# Shaping a Minibinder for Cytoglobin

Cytoglobin is a heme-containing relative of myoglobin. The site considered here is a helical surface whose nonpolar center is bordered by histidines and charged, mostly basic, side chains.

Target sequence: MEKVPGAMETERRERSEELSEAERKAVQETWARVYANCEDVGVAILVRFFVNFPSAKQYFSQFQHMEDPVEMEQSTQLRKHARRVMGALNTVLENLHDPDKVSSVLALVGKAHALKHKVEPVYFKILSGVIVEVIAEEFADNFPAETQRAWAKVRSLIYTHVTAAYKEVGWGQQIPHATVPPATLPSSLP

Starting 93-residue minibinder: DEEEVRKEADDEYRLIIKVLKQVYFYDDDDEDDEESDEKFLKEIGEEELKFAIKILKKKYEKSSNDEKKERIKEYIDKLIEELIEKIREEKRQ

Predicted structure:
Amino acid sequence: MEKVPGAMETERRERSEELSEAERKAVQETWARVYANCEDVGVAILVRFFVNFPSAKQYFSQFQHMEDPVEMEQSTQLRKHARRVMGALNTVLENLHDPDKVSSVLALVGKAHALKHKVEPVYFKILSGVIVEVIAEEFADNFPAETQRAWAKVRSLIYTHVTAAYKEVGWGQQIPHATVPPATLPSSLP
Amino acid sequence: DEEEVRKEADDEYRLIIKVLKQVYFYDDDDEDDEESDEKFLKEIGEEELKFAIKILKKKYEKSSNDEKKERIKEYIDKLIEELIEKIREEKRQ
Repeated sequence: MEKVPGAMETERRERSEELSEAERKAVQETWARVYANCEDVGVAILVRFFVNFPSAKQYFSQFQHMEDPVEMEQSTQLRKHARRVMGALNTVLENLHDPDKVSSVLALVGKAHALKHKVEPVYFKILSGVIVEVIAEEFADNFPAETQRAWAKVRSLIYTHVTAAYKEVGWGQQIPHATVPPATLPSSLP
Repeated sequence: DEEEVRKEADDEYRLIIKVLKQVYFYDDDDEDDEESDEKFLKEIGEEELKFAIKILKKKYEKSSNDEKKERIKEYIDKLIEELIEKIREEKRQ
């Protein structure tokens, strides 16, 4: 059966969303330990995110002028946002077995960020990369290549759904001159 | 069994509202009560409300259980009513 190029890419996108049972377990098991300390880990993630990618602070008026990591770590508002970020990711990861739920959750996340917060979609790729870095550090010498690949699939799943949501609401019809991503984006993850 | 499928529909709706609250930085009560959800729905924009409706309609179409479909439809109708009210308020301004 012959496939048109657009149909083939759509099928690949759908297949890339399907992690194996073993991959889902690896992600959920490593996530469960991290989520037990979700506020502290979430704060570490956000501090690293804002320190390494300061342009991301443009979307958070209360954090724009914070440059000291110690001040960030003590911020009640940053800790509250960390709970939101960790909670949203937990919602996705709890539902990995159900592609329709994952699709629905990520569509809501993407569309709201595109329309309400007007966040450049590349920051989802940046943030998820920081998240995996922090997770890997929490597991030090017990984060094998198989687990790393499983998390790479989760990152790809998230970014694919978010960018599809952005496209659906018409993002990209306007040149994003005010929100240019940092030139030194991480390129170590697939 | 029928109580179980109605709970599934309630959980799907609650998931949508929970995610919307997270992405809108809405809090602080973090409660699952209807009064908090109703207040939140008045604060979101028309386009986001349309997203929620669209997602629920898709779930309605995929459901094969009549009780679940009916419960999902109740939520769809509720959100449509809120959307209509938002449109009326914009026209009054």

Structures and binding outcomes alike are computed here, not measured. Each step modifies the baseline, the best design so far. Residues belong to the binder unless marked as the target's.

## Step 1

Problem: Say what I16V/V19F/F25Y/E48D does to the interaction.

Solution: It greatly loosens the predicted interaction. Ile16 and Val19 in helix 1 normally cover target Leu108, while loop residue Phe25 meets target Phe60, His81, Arg84 and His117. The variant cannot be placed reliably, so contacts identify no culprit.

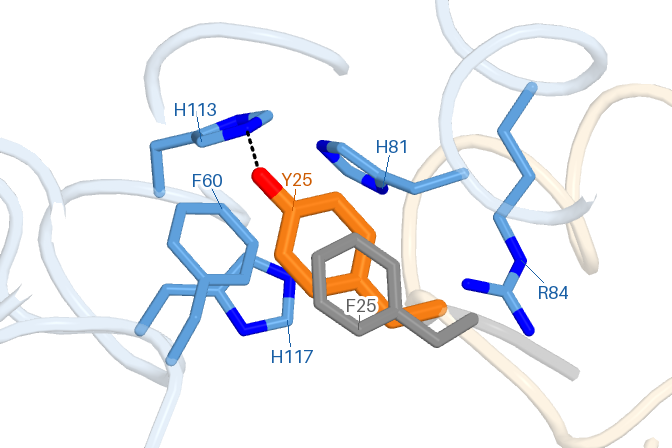
F25Y (old side chain gray, new orange) beside target Phe60, His81, Arg84 and His117 (blue). Only one of the repeated predictions is pictured each time, with dashes for its possible hydrogen bonds; the description keeps to bonds found in a majority of the models.

## Step 2

Problem: Is the effect of I16Q/V19G/F51H/K62R on affinity positive, negative, or null?

Solution: Strongly negative in the prediction, with no dependable bound arrangement. The substitutions remove nonpolar side chains from target Val105, Leu108 and Leu115, and glycine may also destabilize helix 1.

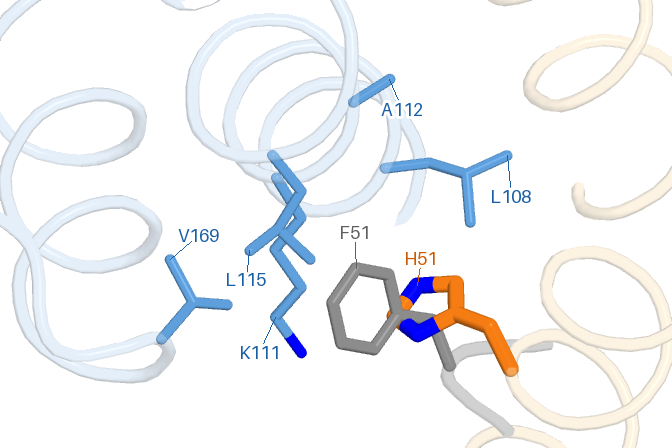
F51H near target Leu108, Lys111 and Leu115.

## Step 3

Problem: Does Q22E/F25L/D28S/E48D improve on the baseline?

Solution: No, predicted binding declines. Leu25 and Ser28 form backbone hydrogen bonds with target Arg84, but Phe25's broad packing disappears. Losing the ring may hurt, although Q22E could also contribute.

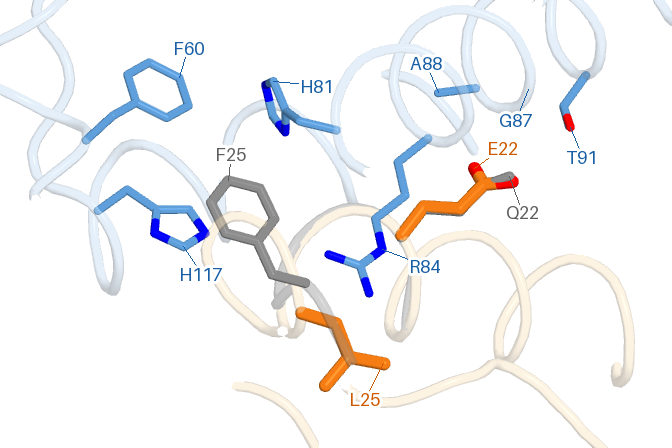
F25L and Q22E near target His81, Arg84 and Ala88.

## Step 4

Problem: K18S: good idea or bad idea for binding?

Solution: Bad idea; modelled binding drops. Lys18 in helix 1 only grazes target Thr91, and serine makes no lasting contact, while Leu15 gains packing there. These small changes do not clearly explain the decline.

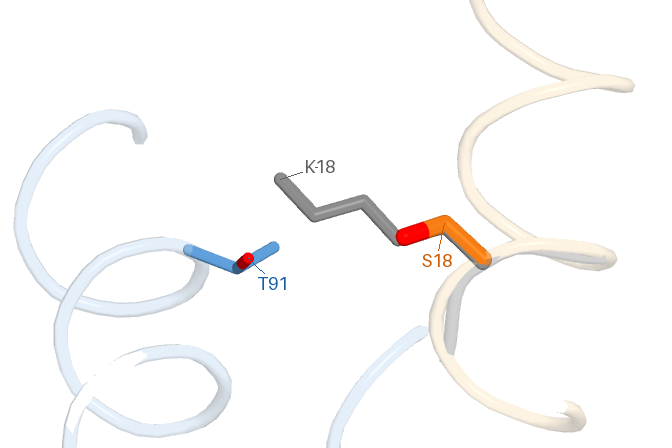
K18S near target Thr91.

## Step 5

Problem: Say what Q22E alone does to the interaction.

Solution: It loosens the computed interaction. Gln22 in helix 1 rests against target Ala88, whereas glutamate merely skims that area. A charge is probably costly beside this nonpolar spot, despite added packing by Leu15 and Ile55.

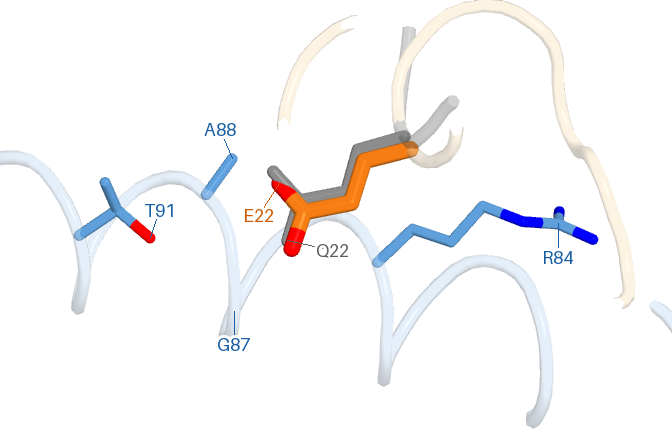
Q22E near target Arg84, Gly87 and Ala88.

## Step 6

Problem: Is the effect of Q22L positive, negative, or null?

Solution: Positive for predicted affinity, and this becomes the baseline. Leucine lies against target Ala88 just as glutamine does. It plausibly suits the alanine's methyl group better, having no polar amide to pull away from water.

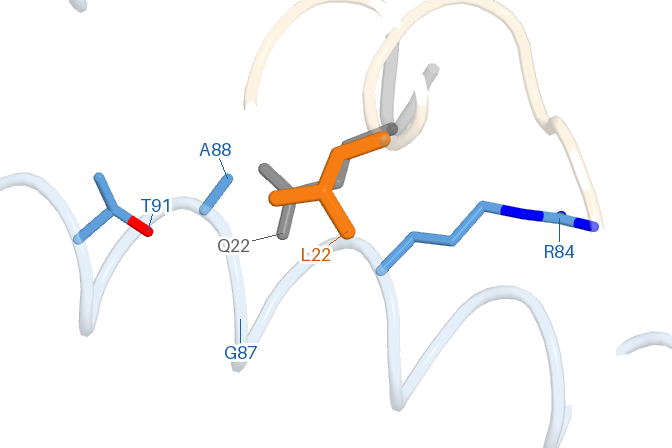
Q22L near target Arg84, Ala88 and Thr91.

## Step 7

Problem: Does L15K/I16W/L22Q/I55A improve binding?

Solution: No, predicted binding declines sharply, and no trustworthy complex emerges. Besides undoing Q22L, the set puts a positive charge where Leu15 meets target Lys101 and Val105, and resizes two side chains covering target Leu108. Any of these could contribute.

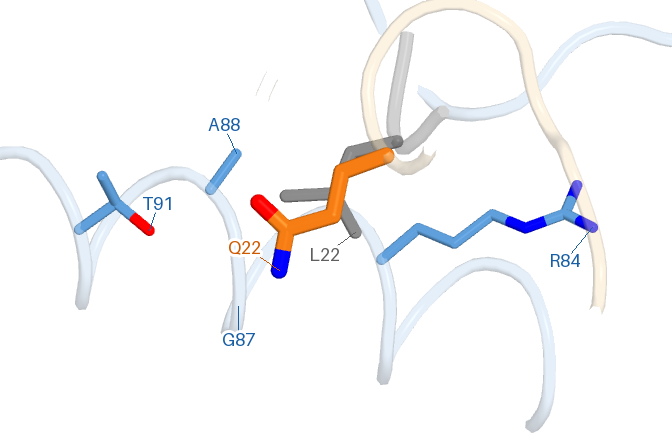
L22Q near target Arg84 and Ala88.

## Step 8

Problem: L22D/V23N/K54H: good idea or bad?

Solution: Bad idea; computed binding drops steeply, and the binder shifts. Asp22 loses target Ala88, Asn23 trades target Ala112 for target His113, and His54 lacks lysine's salt bridge to target Glu168. Polar groups at 22 and 23 probably suit this nonpolar surface poorly.

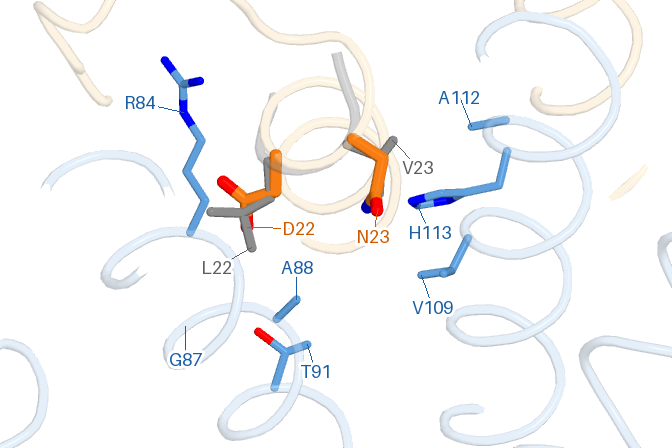
V23N and L22D near target Ala88, Val109 and Ala112.

## Step 9

Problem: Say what D11E/F51I/K54S/K59V does to the interaction.

Solution: It tightens the predicted interaction, and all four substitutions carry forward. The longer Glu11 forms a salt bridge with target Lys101. In helix 3, Ile51 adds packing against target Leu108 and Leu115, while Ser54 replaces a like-charge encounter with target Lys111 by a hydrogen bond. Together, the gains apparently outweigh losses that include Lys54's salt bridge and Lys59's hydrogen bond to target Ser104.

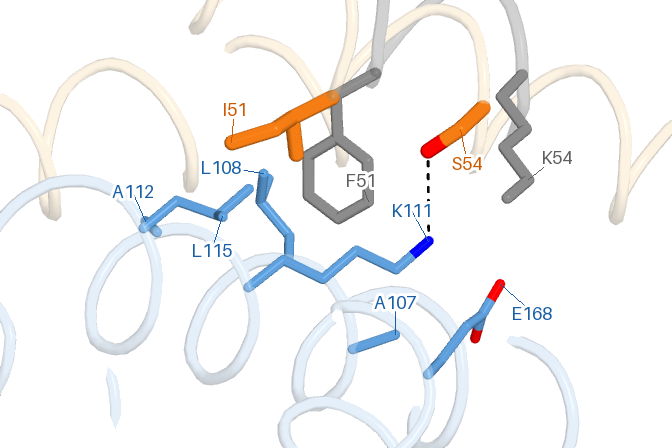
F51I and K54S near target Leu108, Lys111, Leu115 and Glu168.

## Step 10

Problem: Is the effect of E2K positive, negative, or null?

Solution: Essentially null for predicted affinity, so the baseline stays. Neither side chain engages the target from the start of helix 1. A salt bridge between Glu48 and target Lys116 disappears without evident cost.

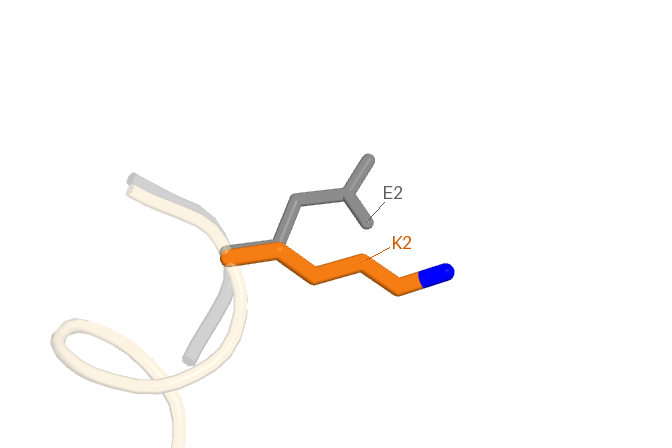
E2K, with no target residue close enough to draw.

## Step 11

Problem: Does E47K improve on the baseline?

Solution: No, modelled binding declines. Either side chain only brushes target Leu115 from helix 3. Lysine may be repelled by nearby target Lys116, and Glu11 also loses its salt bridge to target Lys101.

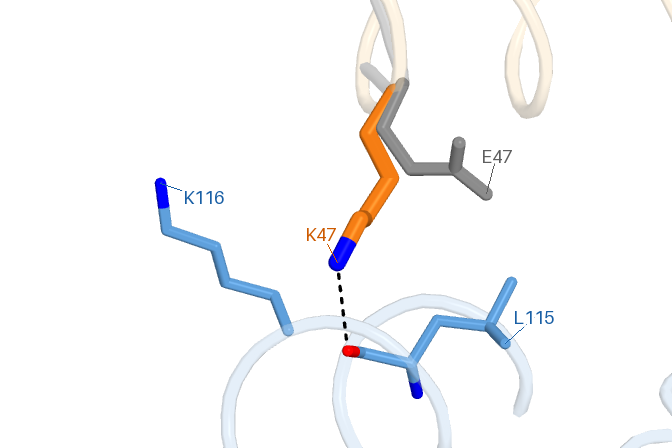
E47K near target Leu115 and Lys116.

## Step 12

Problem: E12L/I55V/E82N: good idea or bad?

Solution: Good idea; predicted affinity rises, giving a new baseline. Leu12 keeps glutamate's packing against target Lys101, the smaller Val55 retains target Ser104 and Leu108 but releases target Ala107, and Asn82 makes no steady contact. Elsewhere, Ile16 regains target Leu108 and Lys68 pairs with target Asp100. The helices may sit better, though no substitution can be credited alone.

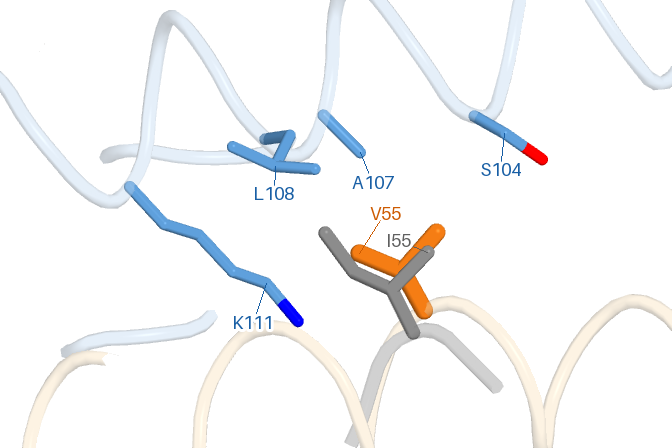
I55V near target Ser104, Ala107 and Leu108.

## Step 13

Problem: Say what Y24D/D27E/V55I/K62N does to the interaction.

Solution: It loosens the modelled interaction. Asp24 forms a salt bridge with target Lys116 but gives up tyrosine's packing there and against target Ala112. Positions 27 and 62 lose their bridges to target Arg84 and Asp100, respectively, and Ile16 leaves target Leu108. These losses seem to outweigh the gains.

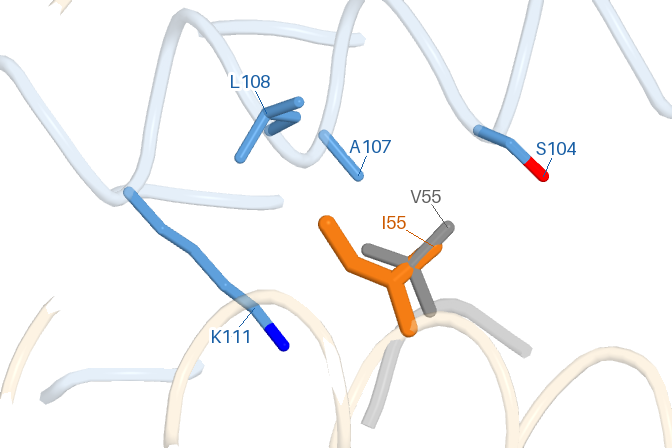
V55I near target Ser104, Ala107 and Leu108.

## Step 14

Problem: Is the effect of L22F/V23F/V55L positive, negative, or null?

Solution: Strongly negative for predicted affinity, with no convincing placement of the binder. The original side chains fit against target Ala88, Ala112 and Ser104, among others. Enlarging all three probably crowds these close approaches between helices.

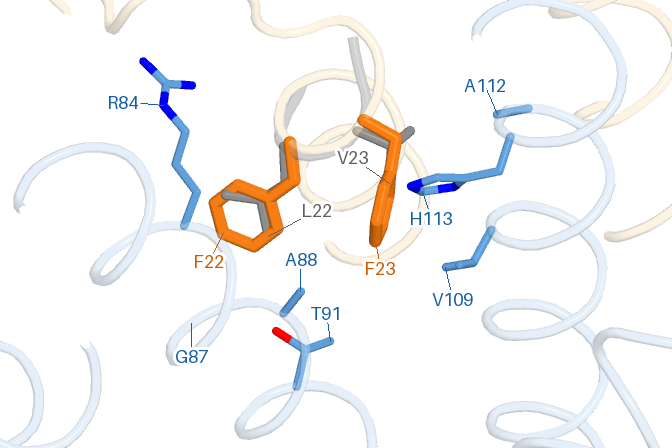
V23F and L22F near target Ala88, Val109 and Ala112.

## Step 15

Problem: Does I51F/R71S/E85K improve binding?

Solution: No, computed binding declines greatly. Phe51 lacks isoleucine's contact with target Leu108, and Leu12 and Glu47 lose their packing. This suggests isoleucine fits better, although the helix 4 substitutions, which make no steady target contact, could act indirectly.

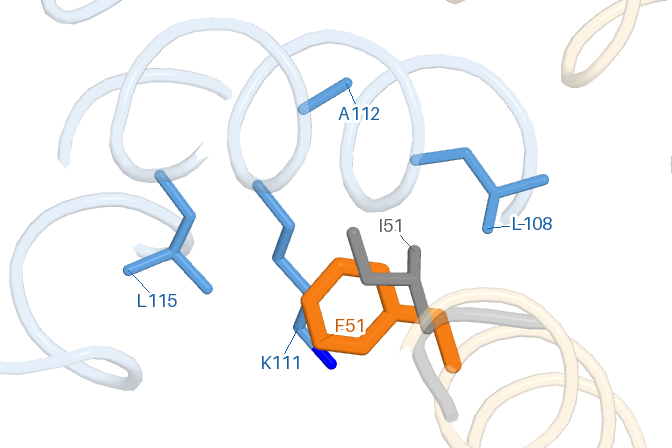
I51F near target Leu108, Lys111 and Leu115.

## Step 16

Problem: L12Y/K18Y/V23W/D27Q: good idea or bad?

Solution: Bad idea; expected binding drops sharply. Tyr18 loses lysine's hydrogen bond to target Thr91, and Gln27 loses the bridge to target Arg84. Trp23 still meets target Val109 and Ala112, but neighboring Leu22 and Tyr24 lose packing, perhaps displaced by its bulk.

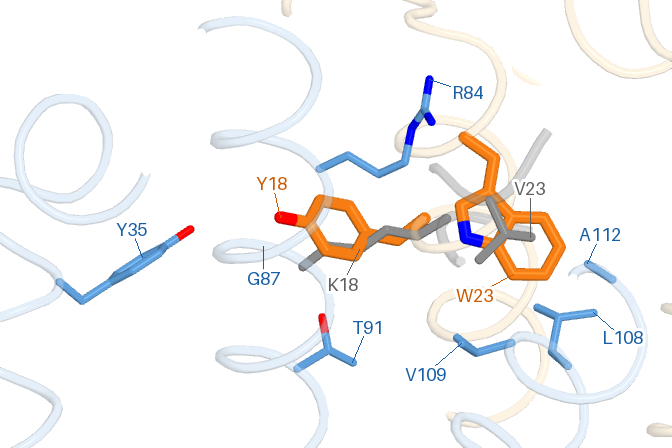
V23W and K18Y near target Arg84, Thr91, Val109 and Ala112.

## Step 17

Problem: Say what L15D/L22D/Y24L/E47Y does to the interaction.

Solution: It greatly loosens the predicted interaction. Asp15 gains a salt bridge to target Lys101 but leaves target Val105. Positions 22, 24 and 47 lose target Ala88, Ala112 and Leu115, respectively. The new charge pair apparently cannot replace so much nonpolar contact, especially as Glu11 and Lys68 lose their bridges.

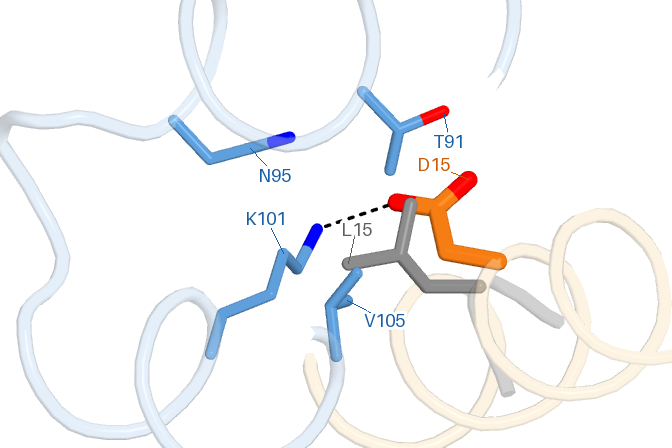
L15D near target Thr91, Lys101 and Val105.

## What this target wants

The best design comes from step 12. It carries D11E/E12L/Q22L/F51I/K54S/I55V/K59V/E82N and is predicted to bind far better than the start.

Final sequence: DEEEVRKEADELYRLIIKVLKLVYFYDDDDEDDEESDEKFLKEIGEEELKIAISVLKKVYEKSSNDEKKERIKEYIDKLIENLIEKIREEKRQ

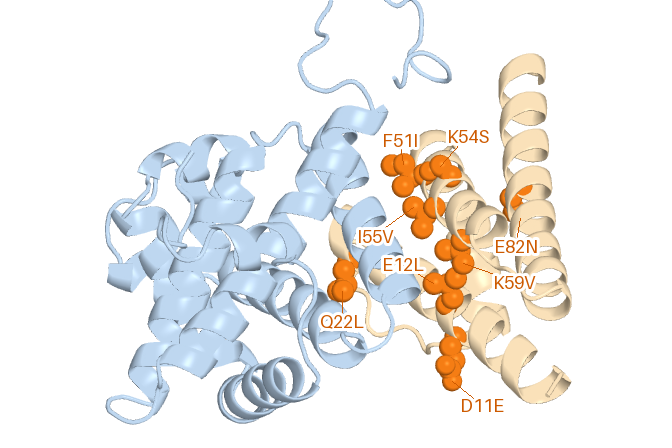
The final complex, with the target pale blue, the binder pale orange and substituted side chains as orange spheres.

The predictions favor a core of moderately sized aliphatic side chains. Leu15, Ile16, Val19, Leu20, Val23, Ile51 and Val55 cover target Val105, Leu108, Val109, Ala112 and Leu115. Leu22, against target Ala88, is the only improvement isolated by a single substitution. Aromatic Tyr24 and Phe25 extend the packing where helix 1 ends.

Around this core, they favor complementary polar groups: acids at 11 and 27 for target Lys101 and Arg84, lysines at 62 and 68 for target Asp100, Lys58 for target Glu168, Lys18 for target Thr91, and Ser54 for target Lys111.

They disfavor an acid at 22, serine at 18 and lysine at 47. Combined substitutions suggest, less certainly, avoiding polar or charged core residues, bulky rings at 19, 22, 23 and 51, and loss of the rings at 24 and 25.